Side-chain replacements in a minibinder against a bacterial 2'-5' RNA ligase family protein

A tryptophan on one of the target's strands was the landmark of this site, touched by four residues of the starting binder. The target was a bacterial 2'-5' RNA ligase family protein, and the binder was a helical chain of 63 residues. All structures and binding outcomes were predictions from modelled interfaces, not measurements.

Target sequence: MTTDSEKVMGYSFKSGGDKSGPKWYAIVIYLPSELDQVIGSLRERFDPDYDLISAHMTLVFPFDTTRTLAELSQIISPIVQQSGPLKIQLGSIGDFYPDTPIIYWCAKSNPELNRLYKRLYAELDLPLPHREFIPHVTVAKEISRHRVVLVKDEVASYLSDETVEVKAVDLVSPVAEGHWVSVRTFPISTEST

Starting binder: MSRRRRPTEAELLASMTRGQRAYYLAERLLSDPRAGLTPAERARIERLYKELRAIFAPPGYPR

The binder's second and third helices covered the target's N-terminal segment, from Asp4 to Phe13, and the landmark Trp24. Its C-terminal loop ran past the target's Trp180 and Pro62. Each round altered the best design so far and was compared with it.

Round 1. Leu29Ser was predicted to weaken binding greatly. Leu29, on the binder's second helix, had rested against the target's helical Asp4 and Ser5, and the variant could not be placed reliably. Serine probably offered too little nonpolar surface to cover this end of the interface.

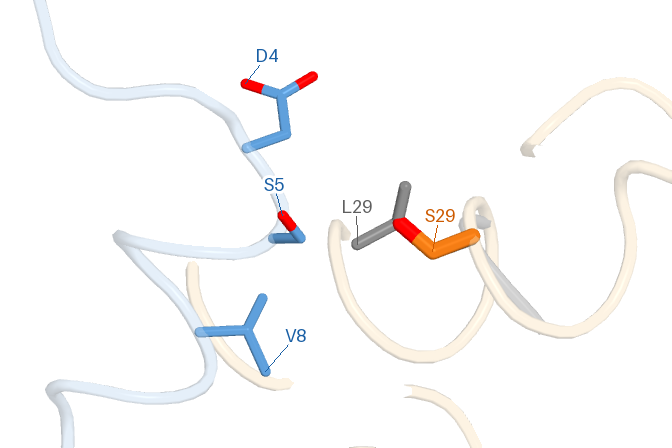
Leu29Ser overlaid on the earlier pose near target Asp4, Ser5 and Val8, with the old side chain gray, the new one orange and target residues blue. Only one of the repeated predictions is pictured each time, with dashes for its possible hydrogen bonds; the description keeps to bonds found in a majority of the models.

Round 2. With Ala14Phe, Gln20Val, Pro59His and Pro62Thr, predicted affinity fell sharply. No dependable pose emerged. The binder's Gln20 had lain on target Trp24 and hydrogen-bonded to the backbone of target Pro62, a bond that a valine side chain cannot make. The two binder prolines had supplied loop contacts, including those to target Trp180 and Phe61, whereas Ala14 only grazed the target. The separate effects were unresolved.

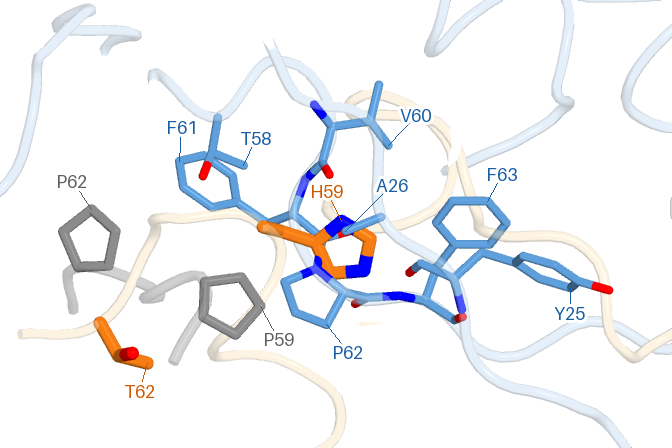
Pro59His and Pro62Thr overlaid on the earlier pose near target Thr58, Phe61 and Pro62.

Round 3. Ser15Gly left predicted binding essentially unchanged. On the binder's first helix, Ser15 had brushed target Pro127, Leu128 and His130, and glycine kept only the first of these contacts. Binder Arg44 also lost its hydrogen bond to the backbone of target Met9. These contacts appeared peripheral, and serine was retained.

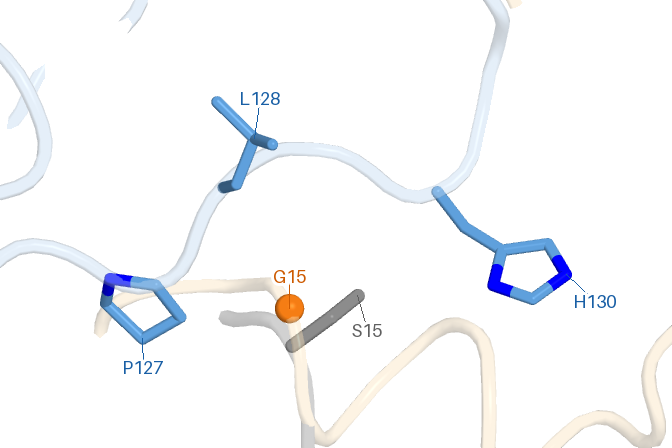
Ser15Gly beside target Pro127, Leu128 and His130.

Round 4. Arg18Val made little difference to predicted affinity. Arg18, on the binder's second helix, had hydrogen-bonded to the backbone of target Gly10 and leaned on target Tyr11. Valine kept only the tyrosine contact, suggesting that the bond was dispensable. The starting design remained the best design so far.

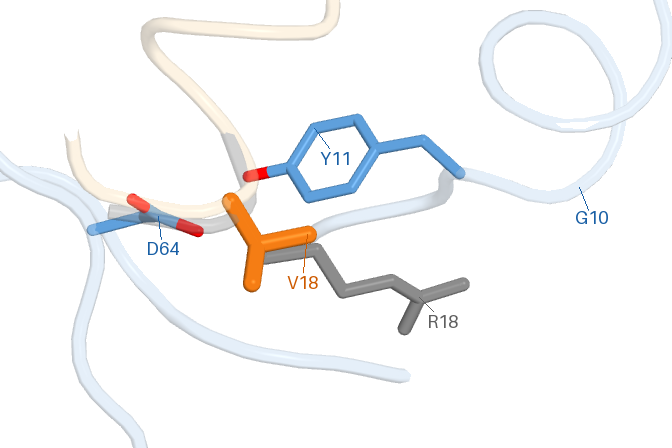
Arg18Val beside target Gly10, Tyr11 and Asp64.

Round 5. The modelled interaction got weaker with Leu52Trp, Ala54Asn, Pro58His and Arg63Tyr. On the binder's third helix, the tryptophan met target Val8 and Tyr11, where leucine had met Phe13 and Trp24. Binder His58 kept target Trp180 but lost target Leu52 and Ile53, and binder Tyr63 lacked the earlier backbone bonds to target Thr100 and Arg131. Binder Leu25 and Leu48 also left target Val8. A few gains elsewhere apparently did not offset these losses, which could not be traced to one replacement.

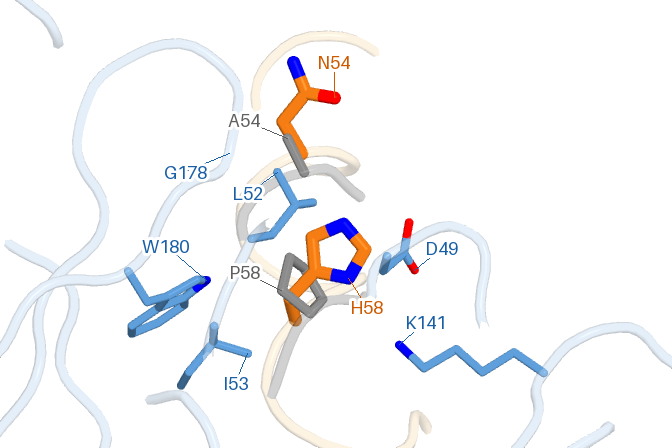
Pro58His and Ala54Asn near target Leu52, Ile53, Gly178 and Trp180.

Round 6. Arg18Gln, Leu25Phe, Ala54Tyr and Ile55Tyr were predicted to destabilize the complex severely. The model found no convincing placement. Binder Leu25 had fitted against target Asp4, Lys7 and Val8, and binder Ile55 among target Phe13, Trp24 and Trp180. Larger rings may have crowded these spots, although the other two replacements could also have contributed.

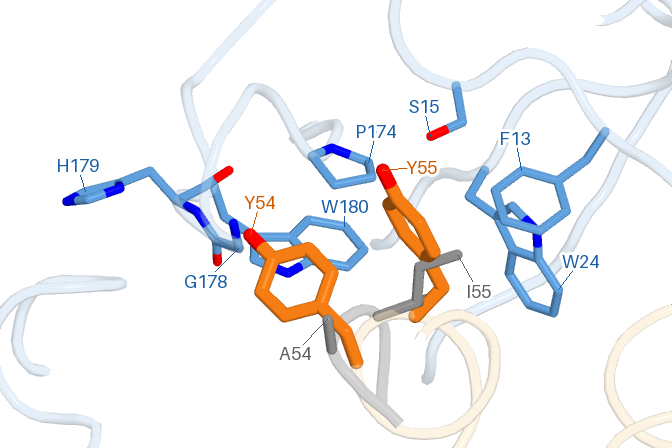
Ile55Tyr and Ala54Tyr overlaid on the earlier pose near target Phe13, Trp24 and Trp180.

Round 7. Predicted binding was much weaker with Glu11Asn, Ala26Leu, Glu41Pro and Ala57Glu. The variant's position was uncertain. Binder Glu11 and Ala26 had made only glancing contacts, while Glu41 had lain on target Met9 and the Ala57 backbone had bonded to target Lys141. Proline may have distorted the third helix, or the new glutamate may have been repelled by target Asp49, but neither was tested alone.

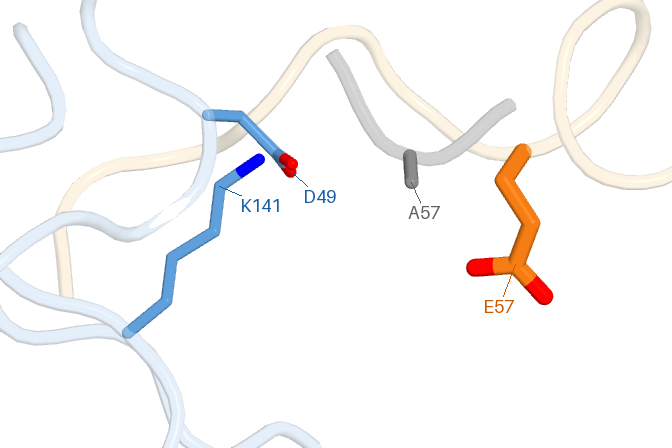
Ala57Glu overlaid on the earlier pose near target Asp49 and Lys141.

Round 8. Ala57Ser was predicted to strengthen binding. At the end of the binder's third helix, serine kept the backbone bond to target Lys141 and added a hydrogen bond to target Asp49. Binder Ile55 also gained contact with target Pro174, and binder Pro58 with Asp49. A small hydroxyl plausibly suited the carboxylate while demanding little extra room. This variant became the best design so far.

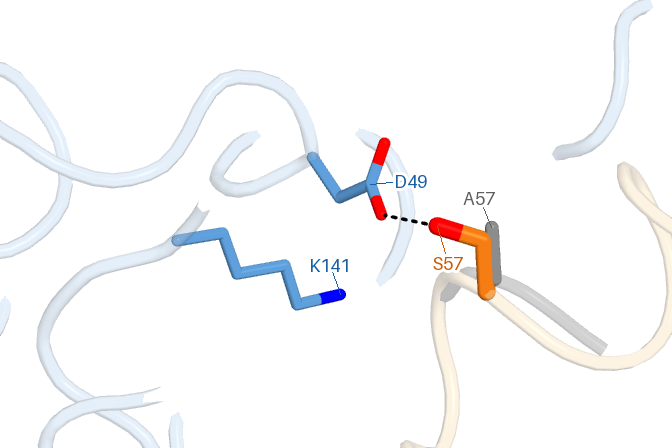
Ala57Ser beside target Asp49 and Lys141.

Round 9. Predicted affinity fell steeply with Arg18His. No trustworthy pose remained to compare with arginine's contacts to target Gly10 and Tyr11. Valine had given up the Gly10 bond at no evident cost, so its loss was an unlikely explanation. The imidazole ring may have fitted poorly beside Tyr11, but the contacts did not establish a cause.

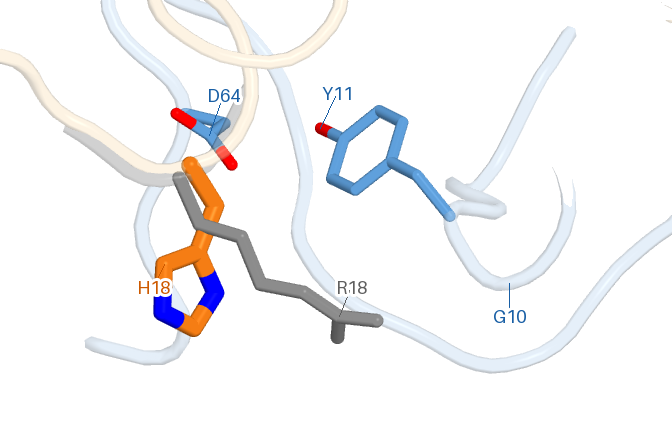
Arg18His overlaid on the earlier pose near target Gly10, Tyr11 and Asp64.

Round 10. Ser15Trp, Leu48Met, Ala54Val and Arg63Asp made the modelled interaction far weaker. The binder adopted a different pose. Its Val54 now occupied the region of target Asp49, Leu52, Ile53 and Trp180, and its Met48 traded target Val8 for Trp24. Binder Trp15 still met target His130, but Asp63 made no lasting contact, forfeiting the backbone bonds to target Thr100 and Arg131. Richer contacts at one position thus did not imply a better interface overall.

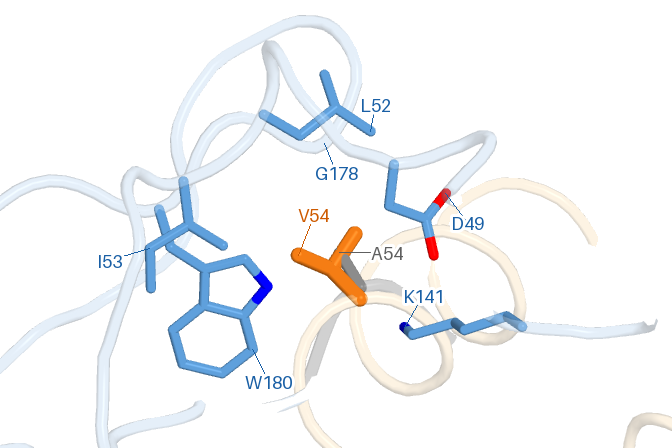
Ala54Val near target Asp49, Leu52, Ile53 and Trp180, with the two designs superimposed.

Round 11. Ala54Thr was predicted to destabilize the complex. Like alanine, threonine at this third-helix position only skimmed target Trp180, and the binder even gained contacts with target Met1, Val8 and Phe13 elsewhere. The contacts did not explain the decline, and alanine stayed in place.

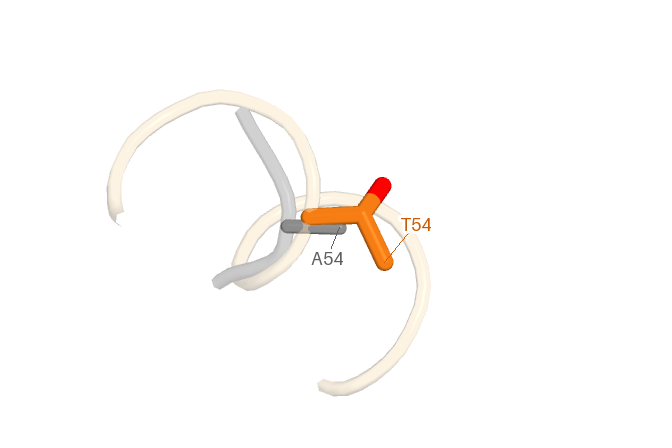
Ala54Thr, with no target residue near enough to be drawn.

Round 12. Ile45Gln brought a large fall in predicted affinity. Ile45, on the binder's third helix, had nestled against target Ser5, Val8 and Met9, and the variant could not be docked with confidence. A polar amide was probably a poor substitute for a branched hydrocarbon on this largely nonpolar face.

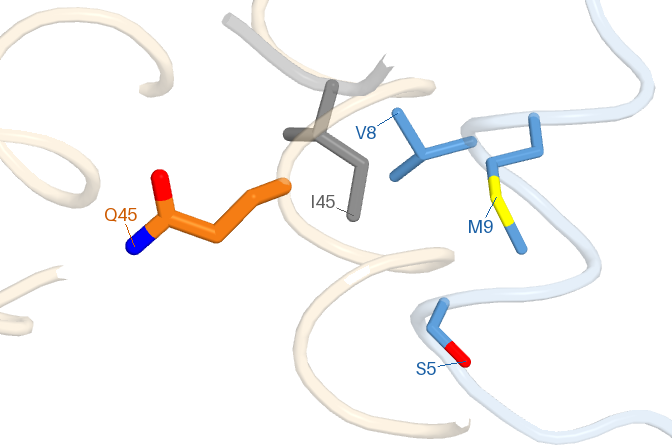
Ile45Gln overlaid on the earlier pose near target Ser5, Val8 and Met9.

Round 13. Predicted binding was far weaker after Gly60Asn. Gly60, in the binder's C-terminal loop, had made only faint contact with target Phe61 and Pro62, yet the variant had no reliable pose. Those contacts did not account for the effect. The loop may have needed glycine's flexibility or small size.

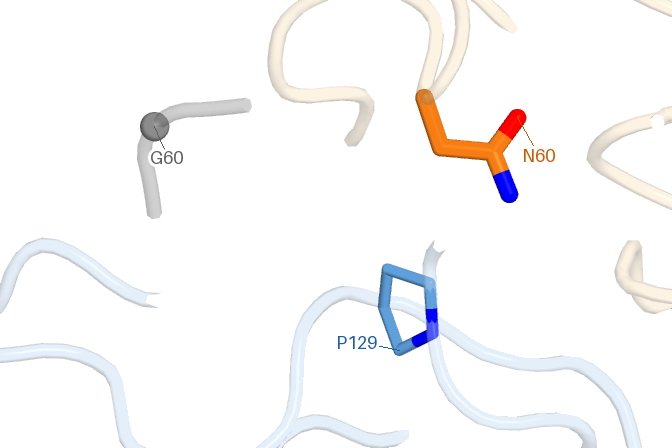
Gly60Asn overlaid on the earlier pose near target Pro129.

Round 14. Ala22Glu, Leu52Phe, Ala54Gly and Ile55Thr were predicted to weaken binding drastically. The binding mode was again uncertain. Binder Ala22 had sat against target Tyr11, while binder Leu52 and Ile55 had shared target Phe13 and Trp24. Added charge, altered shape and lost hydrophobic surface were all plausible causes, as was loosening of the helix by glycine.

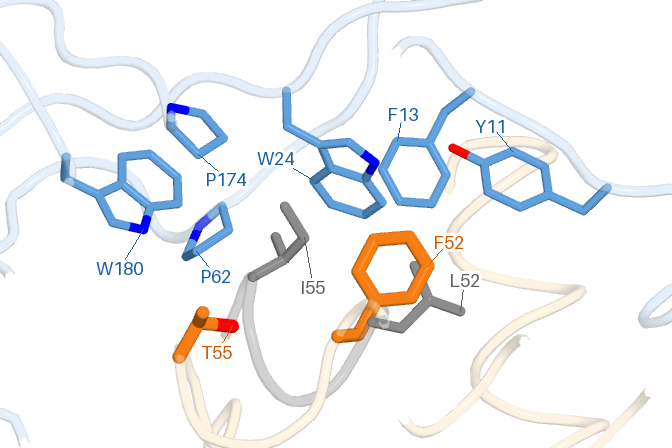
Ile55Thr and Leu52Phe overlaid on the earlier pose near target Phe13, Trp24 and Trp180.

Round 15. With Gly36Arg, Ala54Thr, Phe56Leu and Pro59Phe, predicted affinity rose. Binder Phe59 gave up backbone bonds to target His56 and Thr58, but spread across target Ala26, Val28, Ile53, Thr58, Pro62 and Trp180, apparently filling a hydrophobic pocket. Binder Leu56 kept target Trp24 and Pro62, Thr54 reached target Glu177, and Arg36, in a loop, stayed clear of the target.

Elsewhere, binder Glu51 gained a salt bridge to target Lys19, and the Ile55 backbone bonded to target Trp180. A like-charge approach between binder Glu9 and target Asp4 disappeared, as did a salt bridge between binder Arg53 and target Glu142. No replacement could be credited individually, and Ala54Thr had been unfavorable alone. All four were kept.

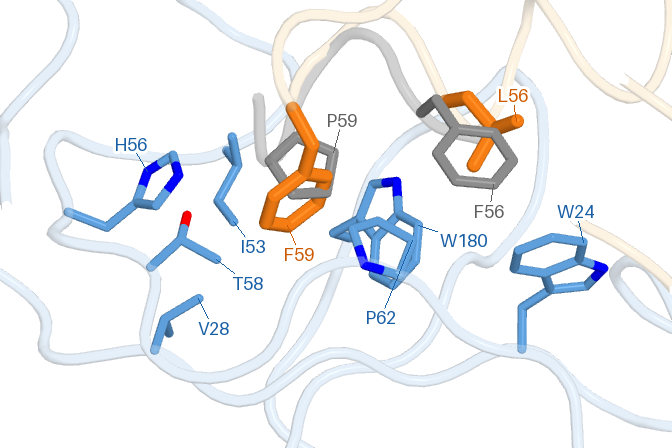
Pro59Phe and Phe56Leu among target Trp24, Val28, Ile53, Pro62 and Trp180.

The best design overall combined Gly36Arg, Ala54Thr, Phe56Leu, Ala57Ser and Pro59Phe. Its predicted binding was far stronger than that of the starting design, and its interface was modelled with confidence.

Final binder: MSRRRRPTEAELLASMTRGQRAYYLAERLLSDPRARLTPAERARIERLYKELRTILSPFGYPR

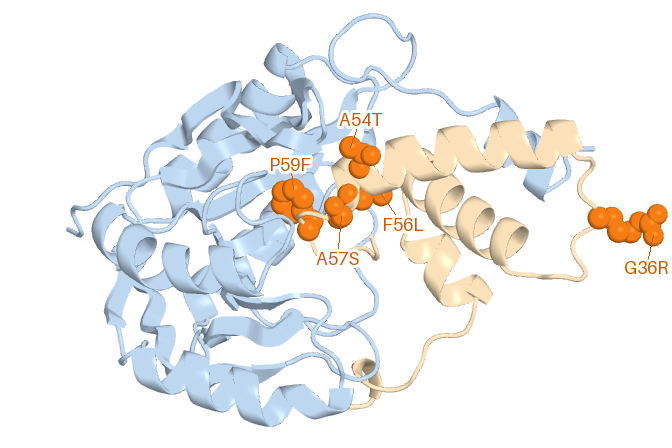
The final complex, with the target pale blue, the binder pale orange and the side chains that differ from the start as orange spheres.

The predictions favored aliphatic cover of the target's N-terminal helix by binder Leu29 and Ile45, supported by Leu25 and Leu48. The best design also set its Leu52, Ile55 and Leu56 against target Trp24 and its neighbours, with Phe59 in the pocket beside target Trp180, although their individual contributions were not isolated. Among polar contacts, the clearest support was for a small hydroxyl at binder position 57, facing target Asp49. Binder Thr17, Gln20 and Arg28 held polar contacts with target Asp64, Pro62 and Asp4, respectively, in both the starting and final designs.

The predictions disfavored serine at binder position 29, glutamine at 45, asparagine in place of Gly60, and threonine at 54 without its accompanying replacements. Binder position 18 tolerated valine but not histidine. Larger aromatics at binder positions 25, 52 and 55 appeared only in combinations with weaker predicted binding, so they warranted caution.